# Mutating a minibinder against a Peptostreptococcus porci HNH protein

The target was an HNH endonuclease signature motif containing protein from Peptostreptococcus porci.

Target sequence: MDNKTLQKLINWTREGKTYRCYQLNQWRGKNGIRNQALARDRYECQDCAKLGKYSKAVEVHHIKELKTHPHLFLNLDNVVCLCKECHNKRHDRDQRGGSKKIKKFENIERW

Starting binder: SEEETDEYLEFFAAVFGDEMPVDVLEDVKRYLEDGDRAALARAAFWAEDKLGRLRRLFRENRSKMSPSLVSLVERFRRALEEHAAQ

The predicted pose of the binder on its target:
């Protein structure tokens, strides 16, 4: 990853615009990390596979999150493909108390 | 425009999270522009468990949304609901 891309990731994260990071062609493009991860994992949820179960992967999850490890965002070893259930489990486990930046739509979130 | 792009990405990130499945929005656009029903089916699979959150956030935020975002969200919601009725 070049320094221009790293600086974009850092700046967007600081601005509360992490959704812009996922729009990079290096992530979402035809040859981007997302598609490489899905091909590597054969479109199978890796957490289910550890239990001897099959489930279709529908999410590409970052092991070290973007906010703390922006230099790993485009590192194929830092992503794992998951089904919805396993992705939600990891998301719930990763939720910790902490203030979110106030955004146009998030400040009315009660659910 | 960049401002319009930020607005709709910010709304859908509130629905799906900051790591939102970028392919979902492109699949819905492909359906709305080209009638690609396979794209709609892929979008519906990803979005099916978020439809309630989509409706709630749309209802609560409609007054703050640009007319183009209101139109996009209504068309996206309608497409998902019609697909689920099949």
């Amino acid at each position: 990853m070049d320094n221009k891309t790293l600086q974009k990731l850092i700046n967007w994260t600081r601005e509360g615009k992490t959704y812009r990071c996922y729009q990079l062609n290096q992530w979402r493009g035809k040859n981007g990390i997302r598609n490489q991860a899905l091909a590597r994992d054969r479109y199978e949820c890796q957490d289910c596979a550890k239990l001897g179960k099959y489930s279709k992967a529908v999410e590409v999850h970052h092991i070290k999150e973007l906010k703390t490890h922006p230099h790993l965002f485009l590192n194929l070893d830092n992503v794992v493909c998951l089904c919805k259930e396993c992705h939600n489990k990891r998301h719930d486990r990763d939720q910790r108390g902490g203030s979110k930046k106030i955004k146009k739509f998030e400040n009315i979130e009660r659910w | 425009s960049e401002e319009e792009t930020d607005e709709y990405l910010e709304f859908f990130a509130a629905v799906f999270g900051d790591e939102m499945p970028v392919d979902v929005l492109e699949d819905v656009k492909r359906y709305l522009e080209d009638g690609d029903r396979a794209a709609l089916a892929r979008a519906a699979f990803w979005a099916e468990d978020k439809l309630g959150r989509l409706r709630r956030l749309f209802r609560e935020n409609r007054s703050k949304m640009s007319p183009s975002l209101v139109s996009l969200v209504e068309r996206f919601r309608r497409a998902l609901e019609e697909h689920a009725a099949q």

All structures and outcomes here came from structure prediction, and no binding was measured.

## Round 1: methionine 20 to isoleucine

Binder Met20, in helix 2, had no steady target contact. Predicted binding improved after the mutation, which became the current lead. Ile20 made no steady contact either, and minor changes elsewhere did not explain the gain.

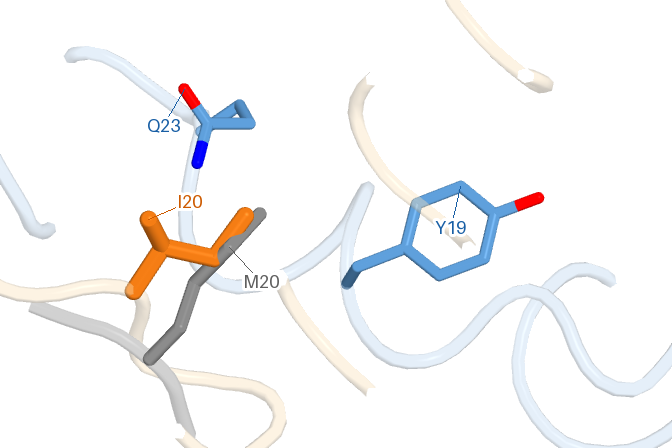
Methionine 20 (gray) to isoleucine (orange), with target Tyr19 and Gln23 (blue). Only one of the repeated predictions is pictured each time, with dashes for its possible hydrogen bonds; only those that persist from model to model count as bonds in the text.

## Round 2: phenylalanine 45 to leucine

Binder Phe45, in helix 3, formed a backbone hydrogen bond with target Lys84. The variant's modelled engagement faded, so phenylalanine stayed. Leu45 only grazed that lysine, and binder Trp46 left target Val58, suggesting that this patch had loosened.

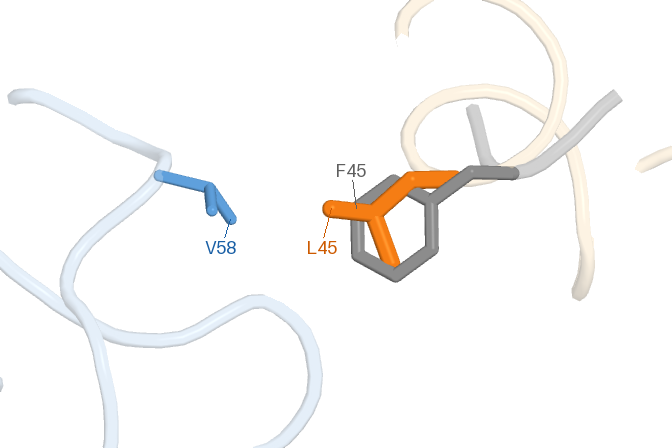
Phenylalanine 45 to leucine, with target Val58.

## Round 3: proline 21 to alanine

Binder Pro21, in helix 2, lacked a steady target contact. The predicted interface was far more stable with alanine, and this became the current lead. Ala21 also stayed off the target, but binder Asp6 and Val22 now packed against target Tyr19. Removing proline's backbone constraint may have let the helices settle better.

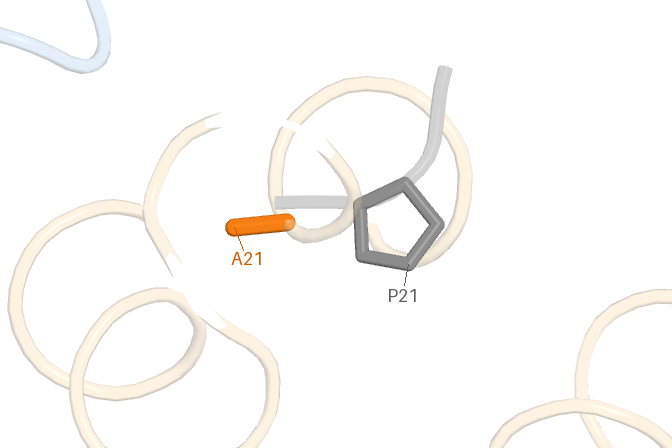
Proline 21 to alanine, with the old binder overlaid on the new pose and no target residue near enough to draw.

## Round 4: leucine 9 to tryptophan

Binder Leu9, in helix 1, rested against target Tyr19 and Gln23. The mutation appeared to compromise predicted binding severely and was dropped. Trp9 touched target Thr18 and Tyr19, but the pose shifted and binder Asp6 lost its salt bridge to target Arg20. The large ring was probably too bulky here.

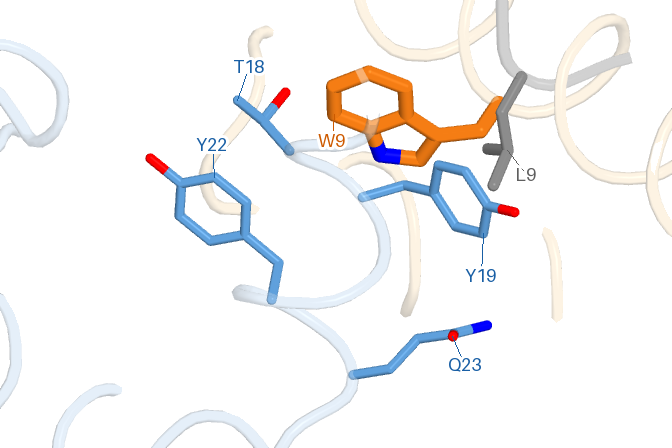
Leucine 9 to tryptophan, with target Thr18, Tyr19, Tyr22 and Gln23.

## Round 5: glutamate 60 to alanine

Binder Glu60, in helix 4, made no lasting target contact. The variant was predicted to bind about as tightly as the current lead and was not kept. Ala60 made none either, consistent with a position outside the interface.

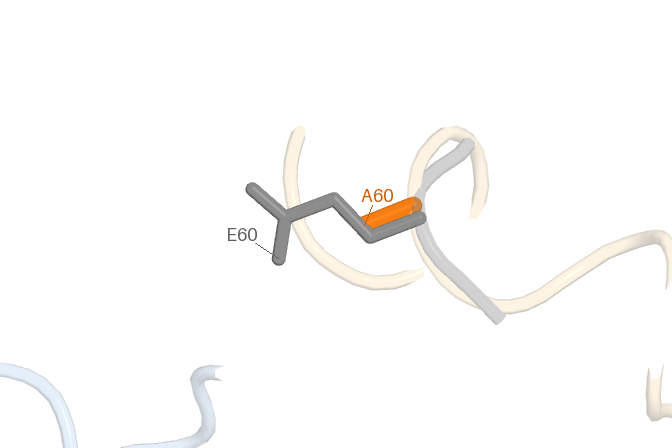
Glutamate 60 to alanine, with no target residue near enough to draw.

## Round 6: aspartate 6 to glutamate

Binder Asp6, in helix 1, formed salt bridges with target Lys17 and Arg20 and packed on target Tyr19. Predicted binding was reduced, so aspartate stayed. Glu6 kept those interactions and added a hydrogen bond to the tyrosine, leaving the decline unexplained by contacts. Perhaps the longer, more flexible side chain fitted less well.

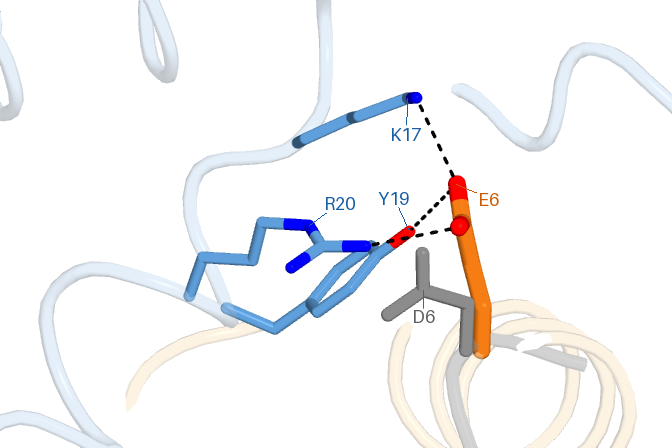
Aspartate 6 to glutamate, with target Lys17, Tyr19 and Arg20.

## Round 7: tryptophan 46 to asparagine

Binder Trp46, in helix 3, lay against target Val58, Glu59 and Lys84. Modelled engagement weakened, and the mutation was discarded. Asn46 barely reached the lysine. A small polar side chain apparently could not replace the ring's broad packing surface, despite new contacts elsewhere.

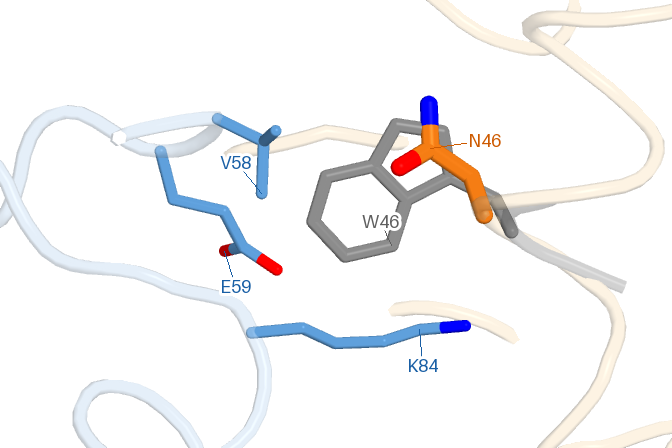
Tryptophan 46 to asparagine, with target Val58, Glu59 and Lys84.

## Round 8: aspartate 18 to phenylalanine

Binder Asp18, in the loop before helix 2, touched target Thr18 and Tyr22. The predicted interface was far less stable, and the current lead stood. The variant could not be placed confidently on the target, so its contacts offered no explanation. The loop may need a small or polar residue here.

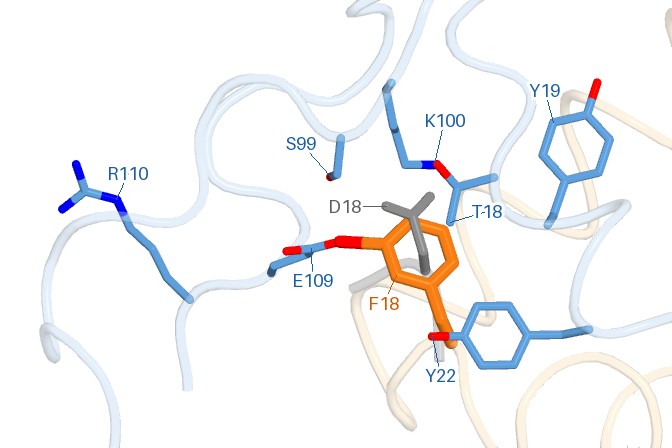
Aspartate 18 to phenylalanine, with target residues including Thr18, Tyr19 and Tyr22.

## Round 9: glutamate 7 to isoleucine

Binder Glu7, in helix 1, packed against target Lys104 and Phe105 and formed a salt bridge with the lysine. The mutation appeared neutral for predicted binding and was not adopted. Ile7 merely brushed the phenylalanine, suggesting that the lost charge pair had contributed little.

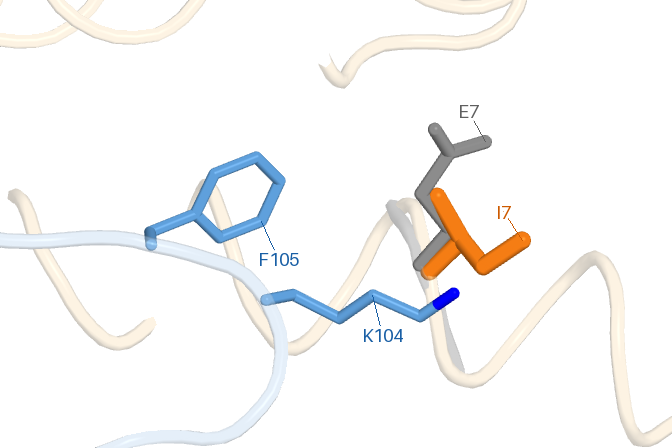
Glutamate 7 to isoleucine, with target Lys104 and Phe105.

## Round 10: valine 22 to aspartate

Binder Val22, in helix 2, nestled among target Tyr19, Tyr22, Gln23 and Arg28. The variant was expected to bind less tightly than the current lead, so valine remained. Asp22 left the tyrosines and paired with target Arg28, which lost its salt bridges to binder Asp23 and Glu26. The mutation seemed to sacrifice hydrophobic packing just to rearrange charge pairs.

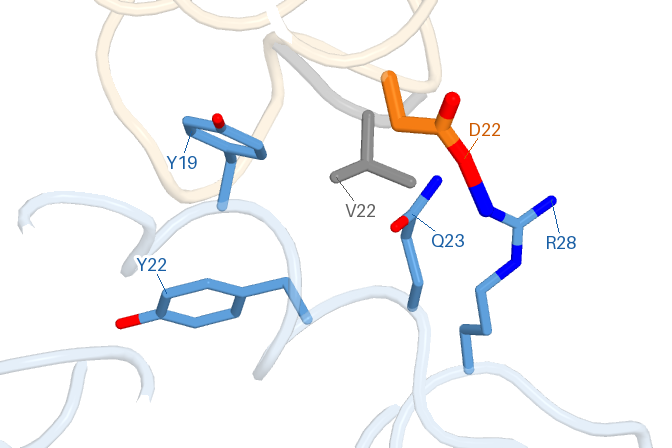
Valine 22 to aspartate, with target Tyr19, Tyr22, Gln23 and Arg28.

## Round 11: aspartate 6 to phenylalanine

In the current lead, binder Asp6 still bridged target Lys17 and Arg20 beside Tyr19. Predicted binding fell sharply, and the mutation was rejected. Phe6 packed only against the arginine, probably because an uncharged ring could not complement this positive patch.

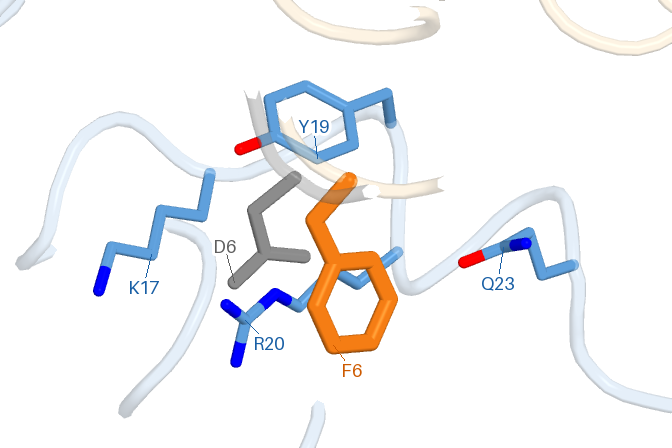
Aspartate 6 to phenylalanine, with target Lys17, Tyr19, Arg20 and Gln23.

## Round 12: aspartate 6 to valine

Valine next replaced the same binder aspartate, the partner of target Lys17, Tyr19 and Arg20. Modelled engagement faded greatly, and Asp6 was retained. Val6 scarcely touched the tyrosine and arginine and formed no salt bridges. Together, the substitutions here suggested that charge mattered most, with side-chain length also counting.

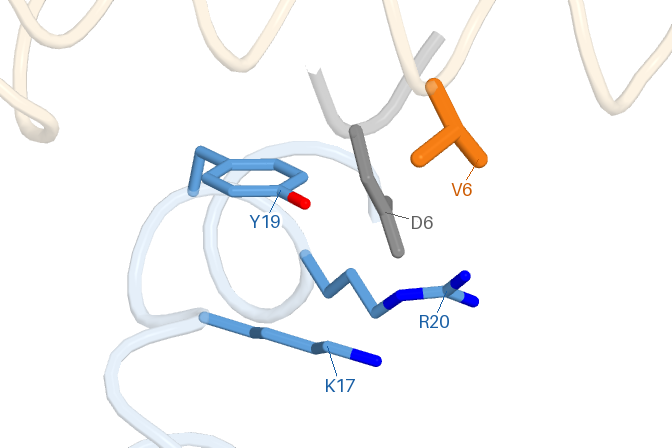
Aspartate 6 to valine, with target Lys17, Tyr19 and Arg20.

## Round 13: aspartate 23 to alanine

Binder Asp23, in helix 2, formed salt bridges with target Arg28 and Arg34. The predicted interface was about as stable as before, and the current lead was unchanged. Ala23 only skimmed target Arg28. Either the salt bridges added little, or new contacts from binder Arg53 and Arg56 to the target's tail compensated.

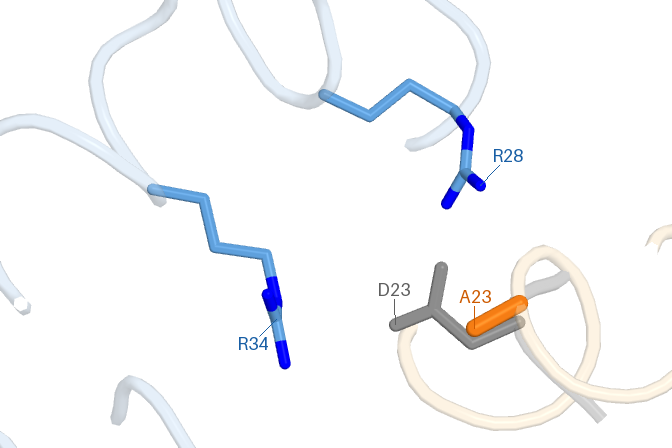
Aspartate 23 to alanine, with target Arg28 and Arg34.

## Round 14: asparagine 61 to threonine

Binder Asn61, in helix 4, leaned on target Phe105. The mutation appeared to leave predicted binding much the same and was not carried forward. Thr61 had no steady contact, again suggesting that this target loop offered little grip.

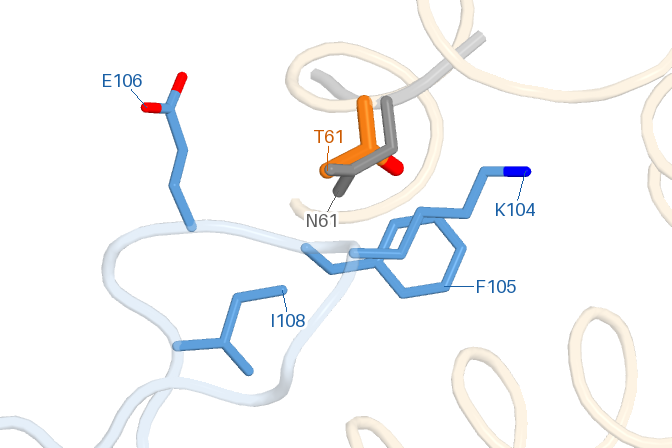
Asparagine 61 to threonine, with target Lys104, Phe105, Glu106 and Ile108.

## Round 15: phenylalanine 45 to leucine

With Ala21 present, binder Phe45 packed on target Val58 and Lys84 and kept its backbone hydrogen bond to the lysine. The variant was predicted to bind more tightly and became the current lead. Leu45 preserved these contacts, while binder Trp46 also reached target His87. The same mutation had fared worse in round 2, so Ala21 may have seated the binder in a way that suited leucine.

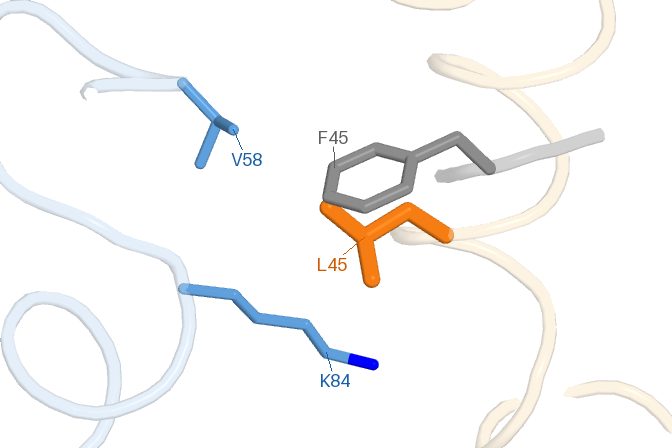
Phenylalanine 45 to leucine, with target Val58 and Lys84.

## Round 16: leucine 69 to tyrosine

Binder Leu69, in helix 5, had no steady target contact. Predicted binding declined, and leucine was kept. Tyr69 made no steady contact either, so the interface did not explain the loss. The larger ring might have disturbed the binder's own packing.

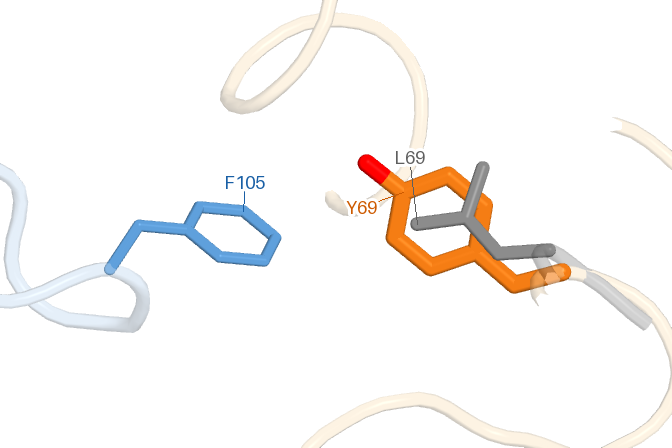
Leucine 69 to tyrosine, with target Phe105.

## Round 17: threonine 5 to tyrosine

Binder Thr5, in helix 1, lightly touched target Gln23. Modelled engagement weakened, so threonine stayed. Tyr5 packed against the glutamine, but binder Glu2 lost its salt bridge to target Arg20, and binder Glu10 and Val22 lost interactions with target Tyr19. The added bulk probably displaced more useful contacts.

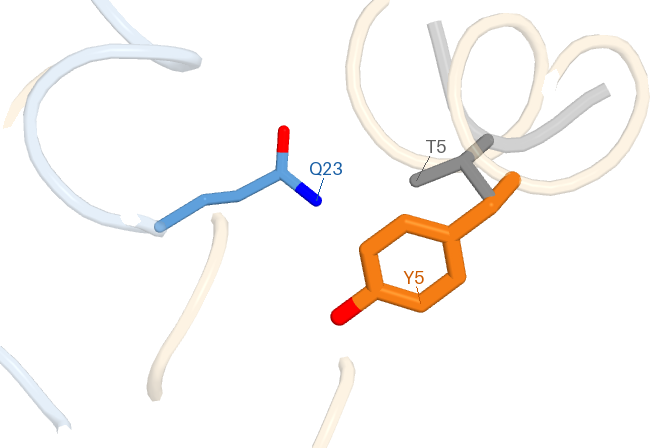
Threonine 5 to tyrosine, with target Gln23.

## The final design

The best design carried methionine 20 to isoleucine, proline 21 to alanine and phenylalanine 45 to leucine. It was predicted to bind far better than the start, with a confidently modelled interface in which binder Ile20 now packed against target Glu59 and His87.

Final binder: SEEETDEYLEFFAAVFGDEIAVDVLEDVKRYLEDGDRAALARAALWAEDKLGRLRRLFRENRSKMSPSLVSLVERFRRALEEHAAQ

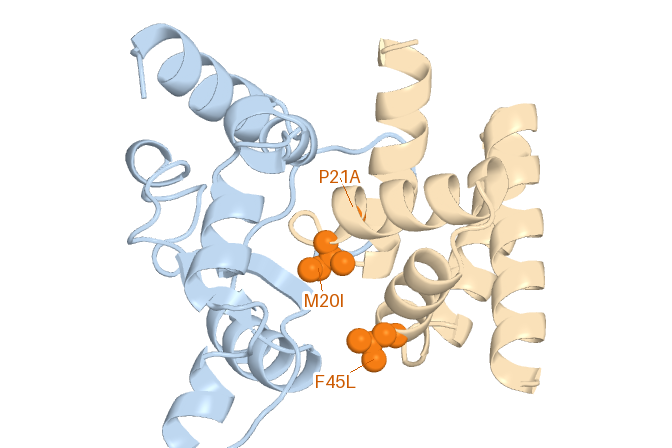
The final complex, with the target pale blue, the binder pale orange and the mutated side chains as orange spheres.

## What the predictions favored

Around target Tyr19, the predictions favored aspartate at binder position 6 to meet target Lys17 and Arg20, moderately sized hydrophobic side chains at binder positions 9 and 22, and aspartate over phenylalanine at binder position 18. Around target Val58, Glu59, Lys84 and His87, they favored a broad aromatic ring at binder position 46, supported by isoleucine at 20 and, once alanine had replaced proline at 21, leucine at 45.

The binder's salt bridges from positions 7 and 23 and its contacts with target Phe105 looked dispensable. The changes to avoid were large rings at binder positions 5, 9, 18 and 69, a longer or uncharged side chain at 6, a negative charge at 22 and a small polar residue at 46.